The target is a bacterial protein, or possibly one domain of it, annotated as containing a phage head-tail joining domain. The binding site runs along its N-terminal helical region and takes in nearby strands and loops.

Target sequence: MPDLLQTGSDWLADQLKTHASRQVVYRRGALQVAVQATVGRTLLKLDDGYGGVRMEWTDRDFLIQAADLVLGSTPTLPERGDLIRETQGAKTFVYEVMAPGKEPPWRWSDVFRKVLRIHTKQVGIE

The starting design is a 90-residue minibinder: SEYVRSNMPKPEVERLVVFLHGALARRELFQNIAQSVSPKGLRFFIMFIREHLRRMDELGMNGKYYRRAKRRMRRAIKYLKRVLAIKEAQ

Co-folded model of the target and the binder:
Amino acid sequence: MPDLLQTGSDWLADQLKTHASRQVVYRRGALQVAVQATVGRTLLKLDDGYGGVRMEWTDRDFLIQAADLVLGSTPTLPERGDLIRETQGAKTFVYEVMAPGKEPPWRWSDVFRKVLRIHTKQVGIE
Amino acid sequence: SEYVRSNMPKPEVERLVVFLHGALARRELFQNIAQSVSPKGLRFFIMFIREHLRRMDELGMNGKYYRRAKRRMRRAIKYLKRVLAIKEAQ
């Protein structure tokens, strides 16, 4: 039997997927997949272009289980330029995966590399 | 089902602190989970956080960041107990 912390970690990741997520469409070129994503933001330390630093929230982060991110039958890690489409009512917001400042475009959100945290910027509304 | 008390190594507990603390710090998401989960799930969530605290103490994780994380975990348990009480009264 796995220990309680291992079991609890897996349980929490599943609760995020089940109760704190919504469906989005992840897209790379012609390939796409509908996945459940938890939405969030990350506070970043950015260059201000004058040698100083400013604190700024990312536009939108998406937490997606790595096992769900499958494009064209291939398990896939996020890359700069990928798109995420989030429909809210009559509008579809389009986000682009991007590397904010000196940060990577994504990171593992959890200990066991089960959940991706993907950094994005809104690039459109459809 | 019965769960085995944790002997998770310190480096893994350190990473789990980041995951759990991060989820608890996102108040709206944490509260959505708490409101959506059954009373059995709430009891499990409380048990999980308590075991996390116990293991952190056992491993001597007492630095400033960890003390802040423990405080948030204790506050989360209080909230979960309140939600559990409300759900059981219905």

All structures here are generated by a model, and all effects on binding are predicted from them, with nothing measured. Each step edits the running best and is compared with it.

The first step is E51D, in binder helix 3, where the glutamate lies against target L4 and L5. The variant ranks far worse, and no reliable pose emerges. Aspartate keeps the charge but is a methylene shorter, so reach probably matters here.

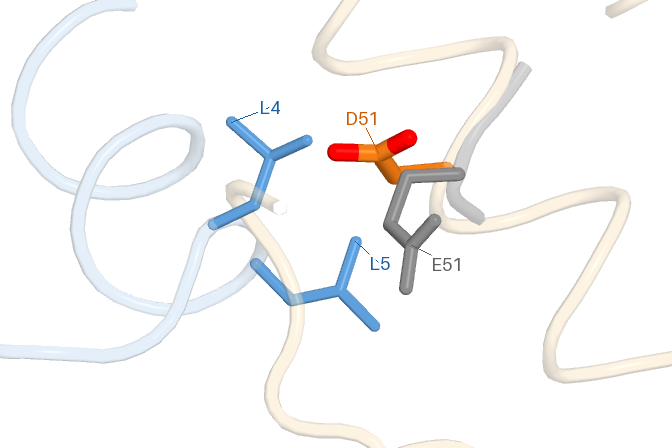
E51D beside target L4 and L5, with the old side chain gray, the new one orange and target residues blue. Throughout, dashed lines are the polar contacts of just the one model drawn; the text goes by what most predictions agree on, which may be fewer bonds.

In the same helix, F45K replaces a ring resting on target W11. Predicted affinity decreases sharply, and the model cannot place the binder with confidence. A flexible, charged lysine is likely a poor substitute for a flat face against tryptophan.

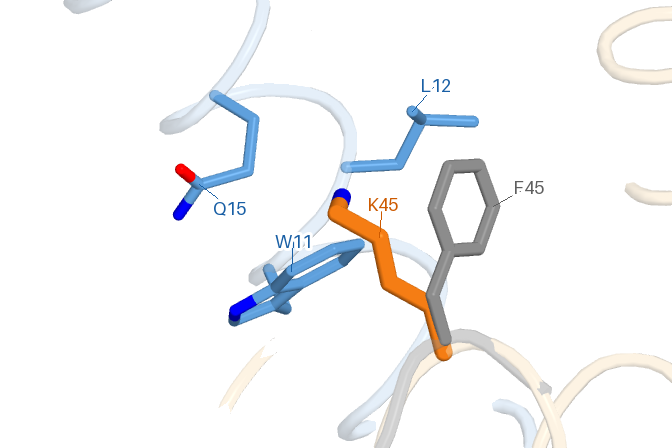
F45K with target W11, L12 and Q15.

V4P alters the binder's N-terminal loop, where valine touches target M1 and shares a backbone hydrogen bond with target L4. This is a far better predicted binder and becomes the running best. Proline sits against target D3, and the hydrogen bond is gone. Its ring restricts the backbone, which may hold the loop in a favorable shape.

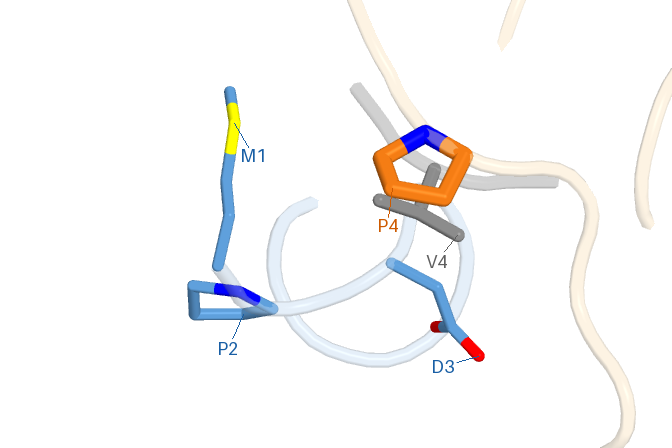
V4P near target M1, P2 and D3.

Next comes F48N, at a helix 3 ring that covers target L5, G8 and L12. The design underperforms badly in silico, leaving its pose uncertain. Glycine has no side chain, so G8 offers room between the leucines that a small, polar asparagine presumably cannot fill.

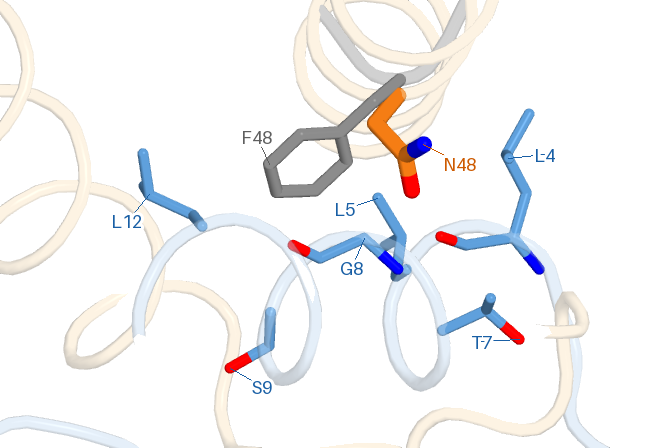
F48N facing target L5, G8 and L12.

F19I and R26K arrive together. In binder helix 1, F19 spans target S9, L12, A13, L16, S109 and D110, while R26, in the following loop, hydrogen-bonds to the backbone of target V39. The modelled interface deteriorates greatly. Isoleucine meets only target L12 and R117, and lysine just grazes V39. Either the smaller hydrophobic surface or the missing hydrogen bond could be responsible.

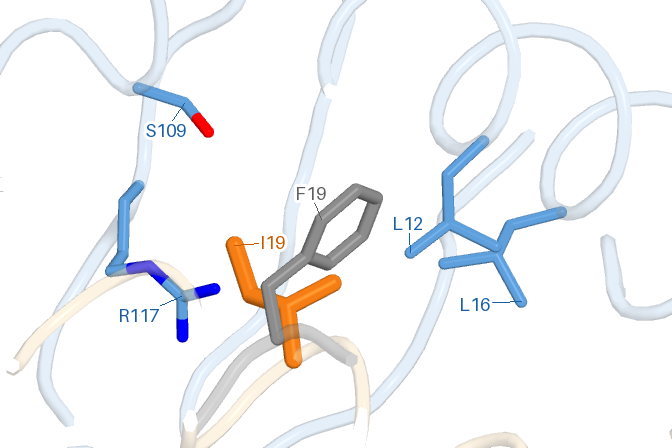
F19I among target L12, L16, S109 and R117.

The following step pairs S6R with F45S. Binder S6 hydrogen-bonds to target D3 and touches L5, and F45 now contacts target L12 as well as W11. The pair ranks far worse, with no dependable pose. Arginine might crowd the loop and serine might leave W11 uncovered, but their effects cannot be separated.

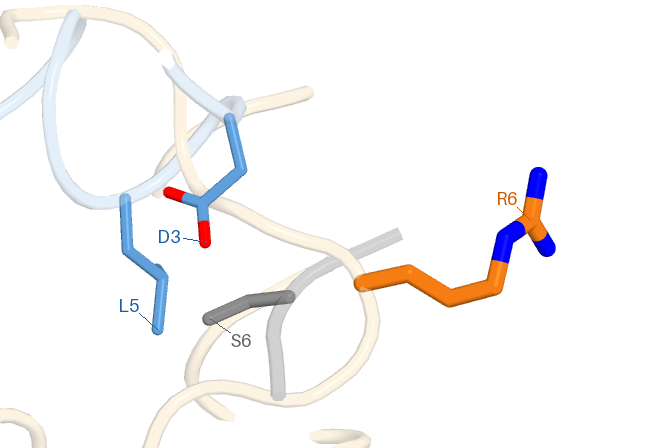
S6R beside target D3 and L5.

I33M and F48M change the helix 2 isoleucine that meets target Q15, L16 and A20, and the ring over target L5, G8 and L12. The result is a much poorer predicted binder. M33 trades A20 for L12 and H19, whereas M48 keeps only G8. Lost coverage of the leucines by position 48 is a plausible cause, though both edits may contribute.

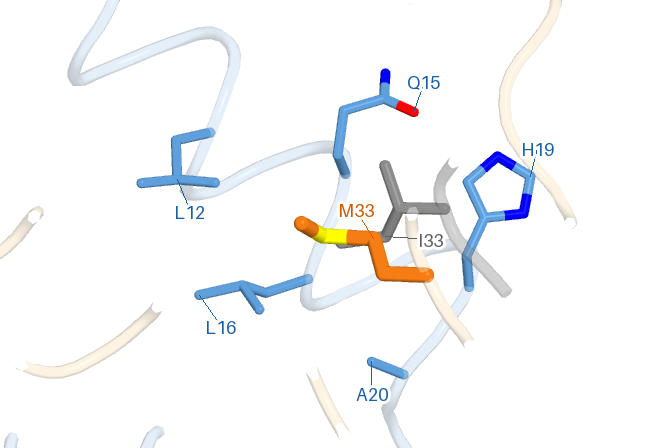
I33M with target L12, Q15, L16, H19 and A20.

S6K and F48L revisit the serine bonded to target D3 and the ring over target G8. Predicted affinity decreases steeply, and the binder finds no convincing placement. Leucine is hydrophobic but lacks phenylalanine's broad face, which may matter, although the lysine could also be at fault.

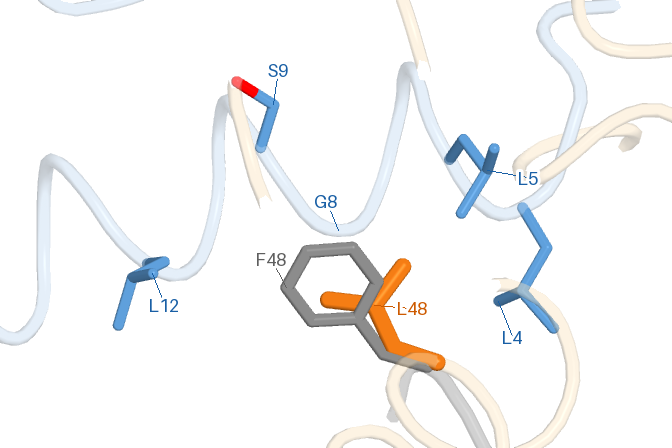
F48L facing target L5, G8 and L12.

F19Q edits only the ring that bridges the target's helix and its S109–D110 loop. It ranks far worse. Glutamine makes no lasting contact, the binder shifts, and its A23 leaves target L12. This suggests that the ring anchors helix 1 in a way a polar amide cannot.

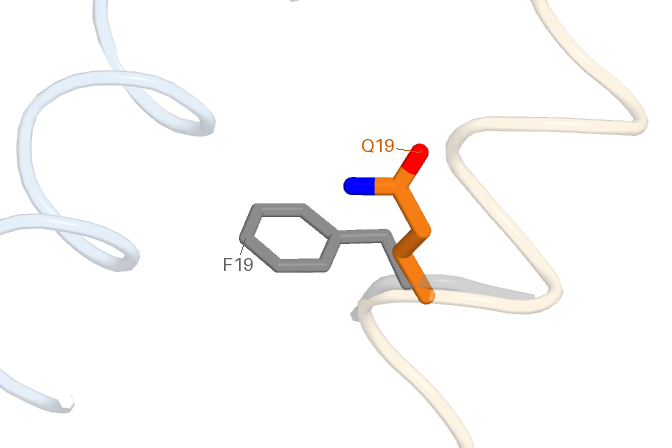
Close-up of F19Q on the binder.

F19R and F45W replace that bridging ring and the one against target W11 and L12. Together they underperform by a wide margin in silico. Arginine only skims the old F19 patch and target R117, tryptophan keeps W11, and the pose moves. Loss of the F19 packing is the likelier cause, though this step alone cannot establish it.

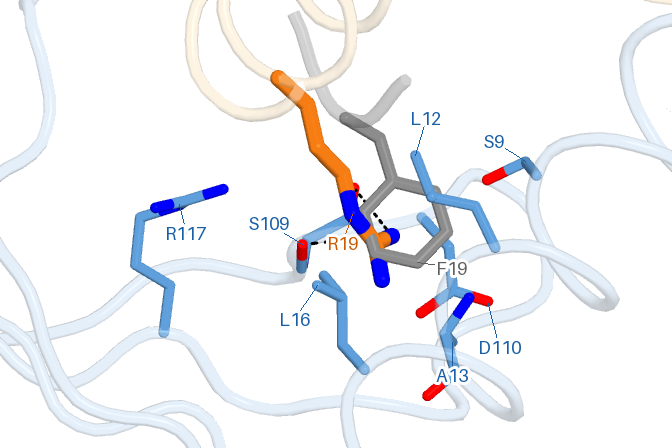
F19R near target L12, L16, S109, D110 and R117.

Back in the binder's N-terminal loop, R5K and S6L change an arginine that brushes target D3 and the serine hydrogen-bonded to it. The modelled interface deteriorates markedly. Neither new residue holds a contact, and binder M8 and H52 lose target F112 and L5, respectively. Leucine cannot replace the serine's hydroxyl, which may loosen the loop, but R5K is not tested separately.

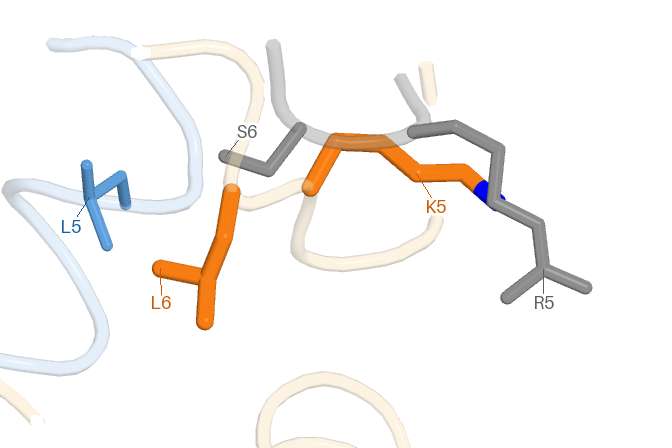
S6L and R5K near target L5.

F45Y and E51W alter the helix 3 residues lying on target W11 and L12 and on L4 and L5, respectively. This variant ranks far worse and yields no trustworthy pose. Tryptophan may be too bulky at 51, or tyrosine's hydroxyl awkward at 45; no contacts are available to decide.

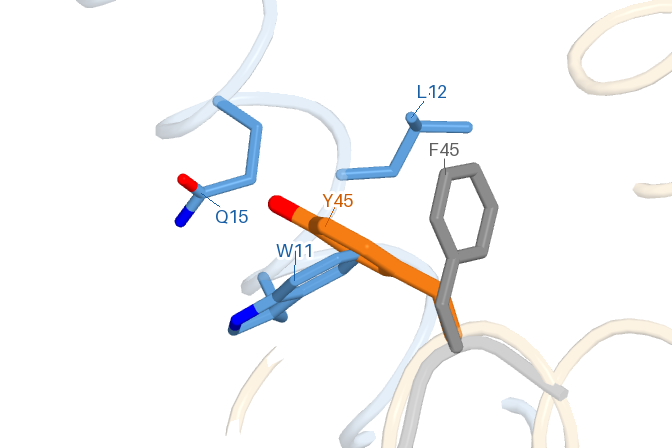
F45Y with target W11, L12 and Q15.

F19W and R26L again change the bridging ring and the arginine bonded to target V39. Predicted affinity decreases substantially. Tryptophan reaches only target S9 and L12, leucine has no stable partner, and the binder shifts. The larger ring may not fit this patch, though the lost hydrogen bond could equally explain the result.

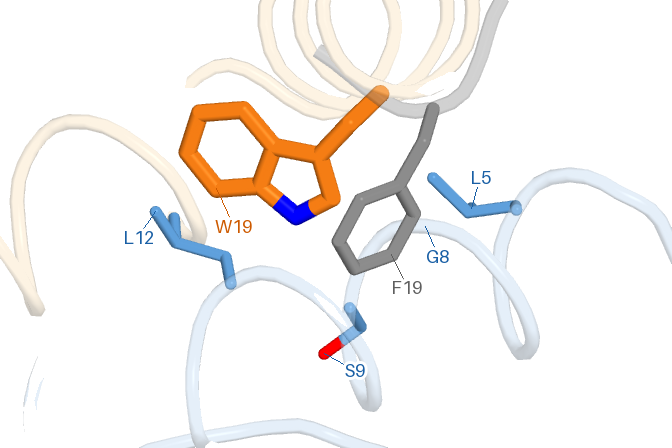
F19W beside target L5, G8, S9 and L12.

F19R now appears alone, removing the ring from target L12, L16 and their neighbors. It is a far poorer predicted binder. Arginine settles on nothing, and binder M8 loses target F112. Even with D110 nearby, positive charge apparently cannot replace the ring's packing, and this edit could account for the earlier F19R and F45W result.

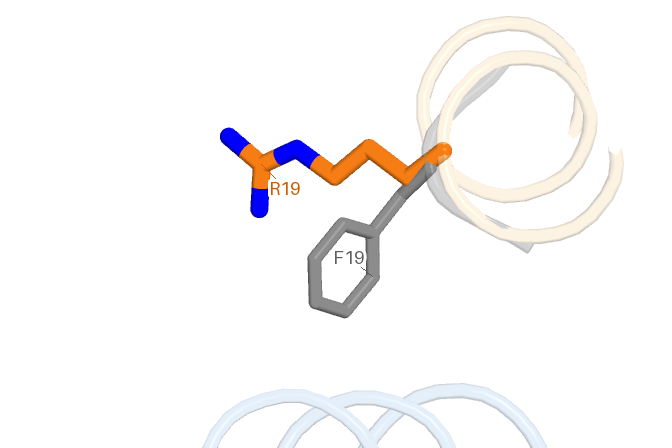
Close-up of F19R on the binder.

F45W returns with H52A, changing the ring on target W11 and L12 and a helix 3 histidine on target L5. The design ranks better, and both edits enter the running best. Tryptophan stays on W11, alanine hardly reaches L5, and binder F48 loses target L12. These contacts do not explain the gain. A broader ring may suit W11, but neither edit can be credited alone.

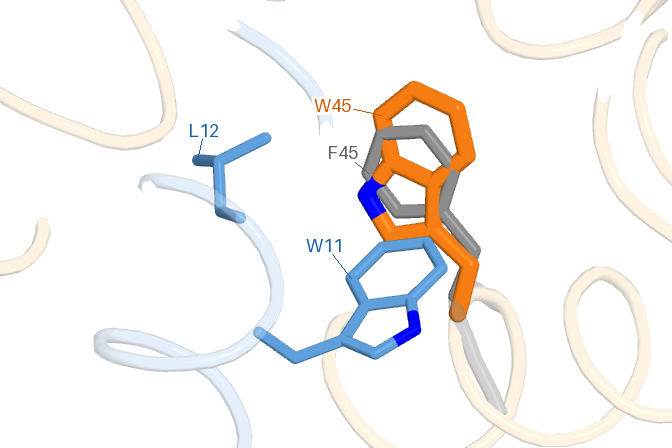
F45W against target W11 and L12.

H21D and G41D change a helix 1 histidine with no persistent target contact and a helix 3 glycine that just brushes target W11. The modelled interface improves, so both are carried forward. D21 stays clear of the target, D41 rests against W11, and binder F48 regains target L12. The added packing may help, as may acidic residues in a strongly basic binder, but the contributions are unresolved.

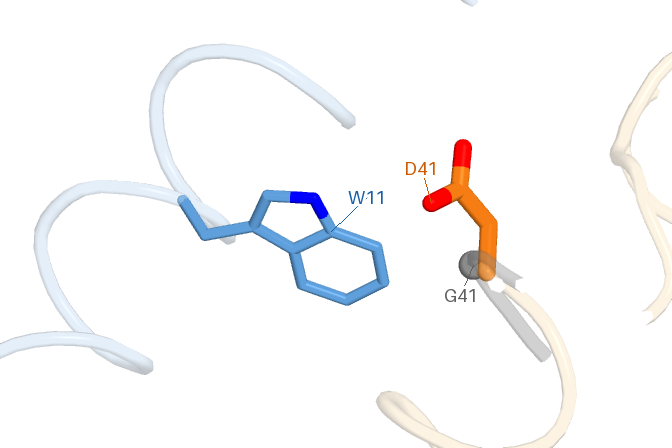
G41D beside target W11.

M47L changes a helix 3 methionine lying against target L4. Predicted affinity is essentially unchanged, and the running best keeps methionine. Leucine makes only glancing contact with L4, suggesting that close packing from this position matters little.

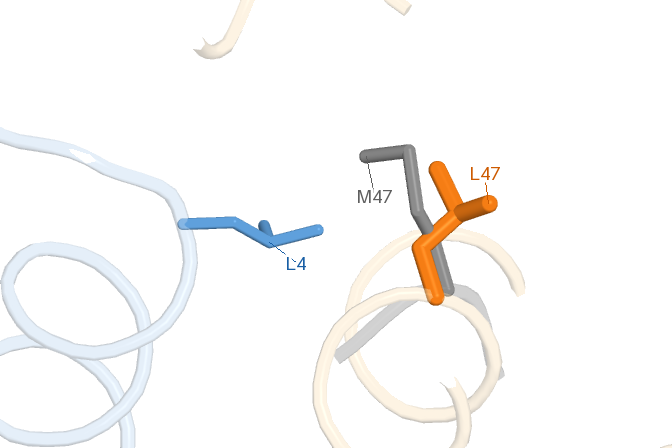
M47L near target L4.

The overall best carries V4P, H21D, G41D, F45W and H52A. It ranks far better than the start and has a confidently modelled interface, in which W45 also touches target L12 and hydrogen-bonds to Q15.

Final sequence: SEYPRSNMPKPEVERLVVFLDGALARRELFQNIAQSVSPKDLRFWIMFIREALRRMDELGMNGKYYRRAKRRMRRAIKYLKRVLAIKEAQ

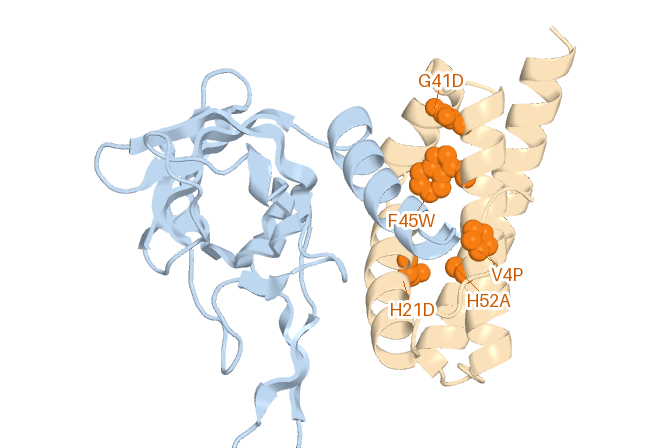
The final complex, with the target pale blue, the binder pale orange and side chains that differ from the start as orange spheres.

The predictions favor a binder that covers the target's hydrophobic helical face, from L4 to L16, with well-fitted aromatic rings. They favor phenylalanine at binder 19, bridging to the S109–D110 loop, and at 48, over G8 and its flanking leucines. Position 45 suits phenylalanine or tryptophan against W11. Binder F44 also lies on this face but is untested.

Around that core, the predictions favor proline at binder 4 and glutamate's reach at 51. Serine at 6 and arginine at 26 seem worth keeping for their hydrogen bonds to target D3 and V39, although they are only ever edited alongside other positions. Alanine at 52 and aspartates at 21 and 41 are likewise supported only in combination, while 47 accepts methionine or leucine. The clearest things to avoid are polar or charged replacements for the rings at 19, 45 and 48, and shortening E51 to aspartate.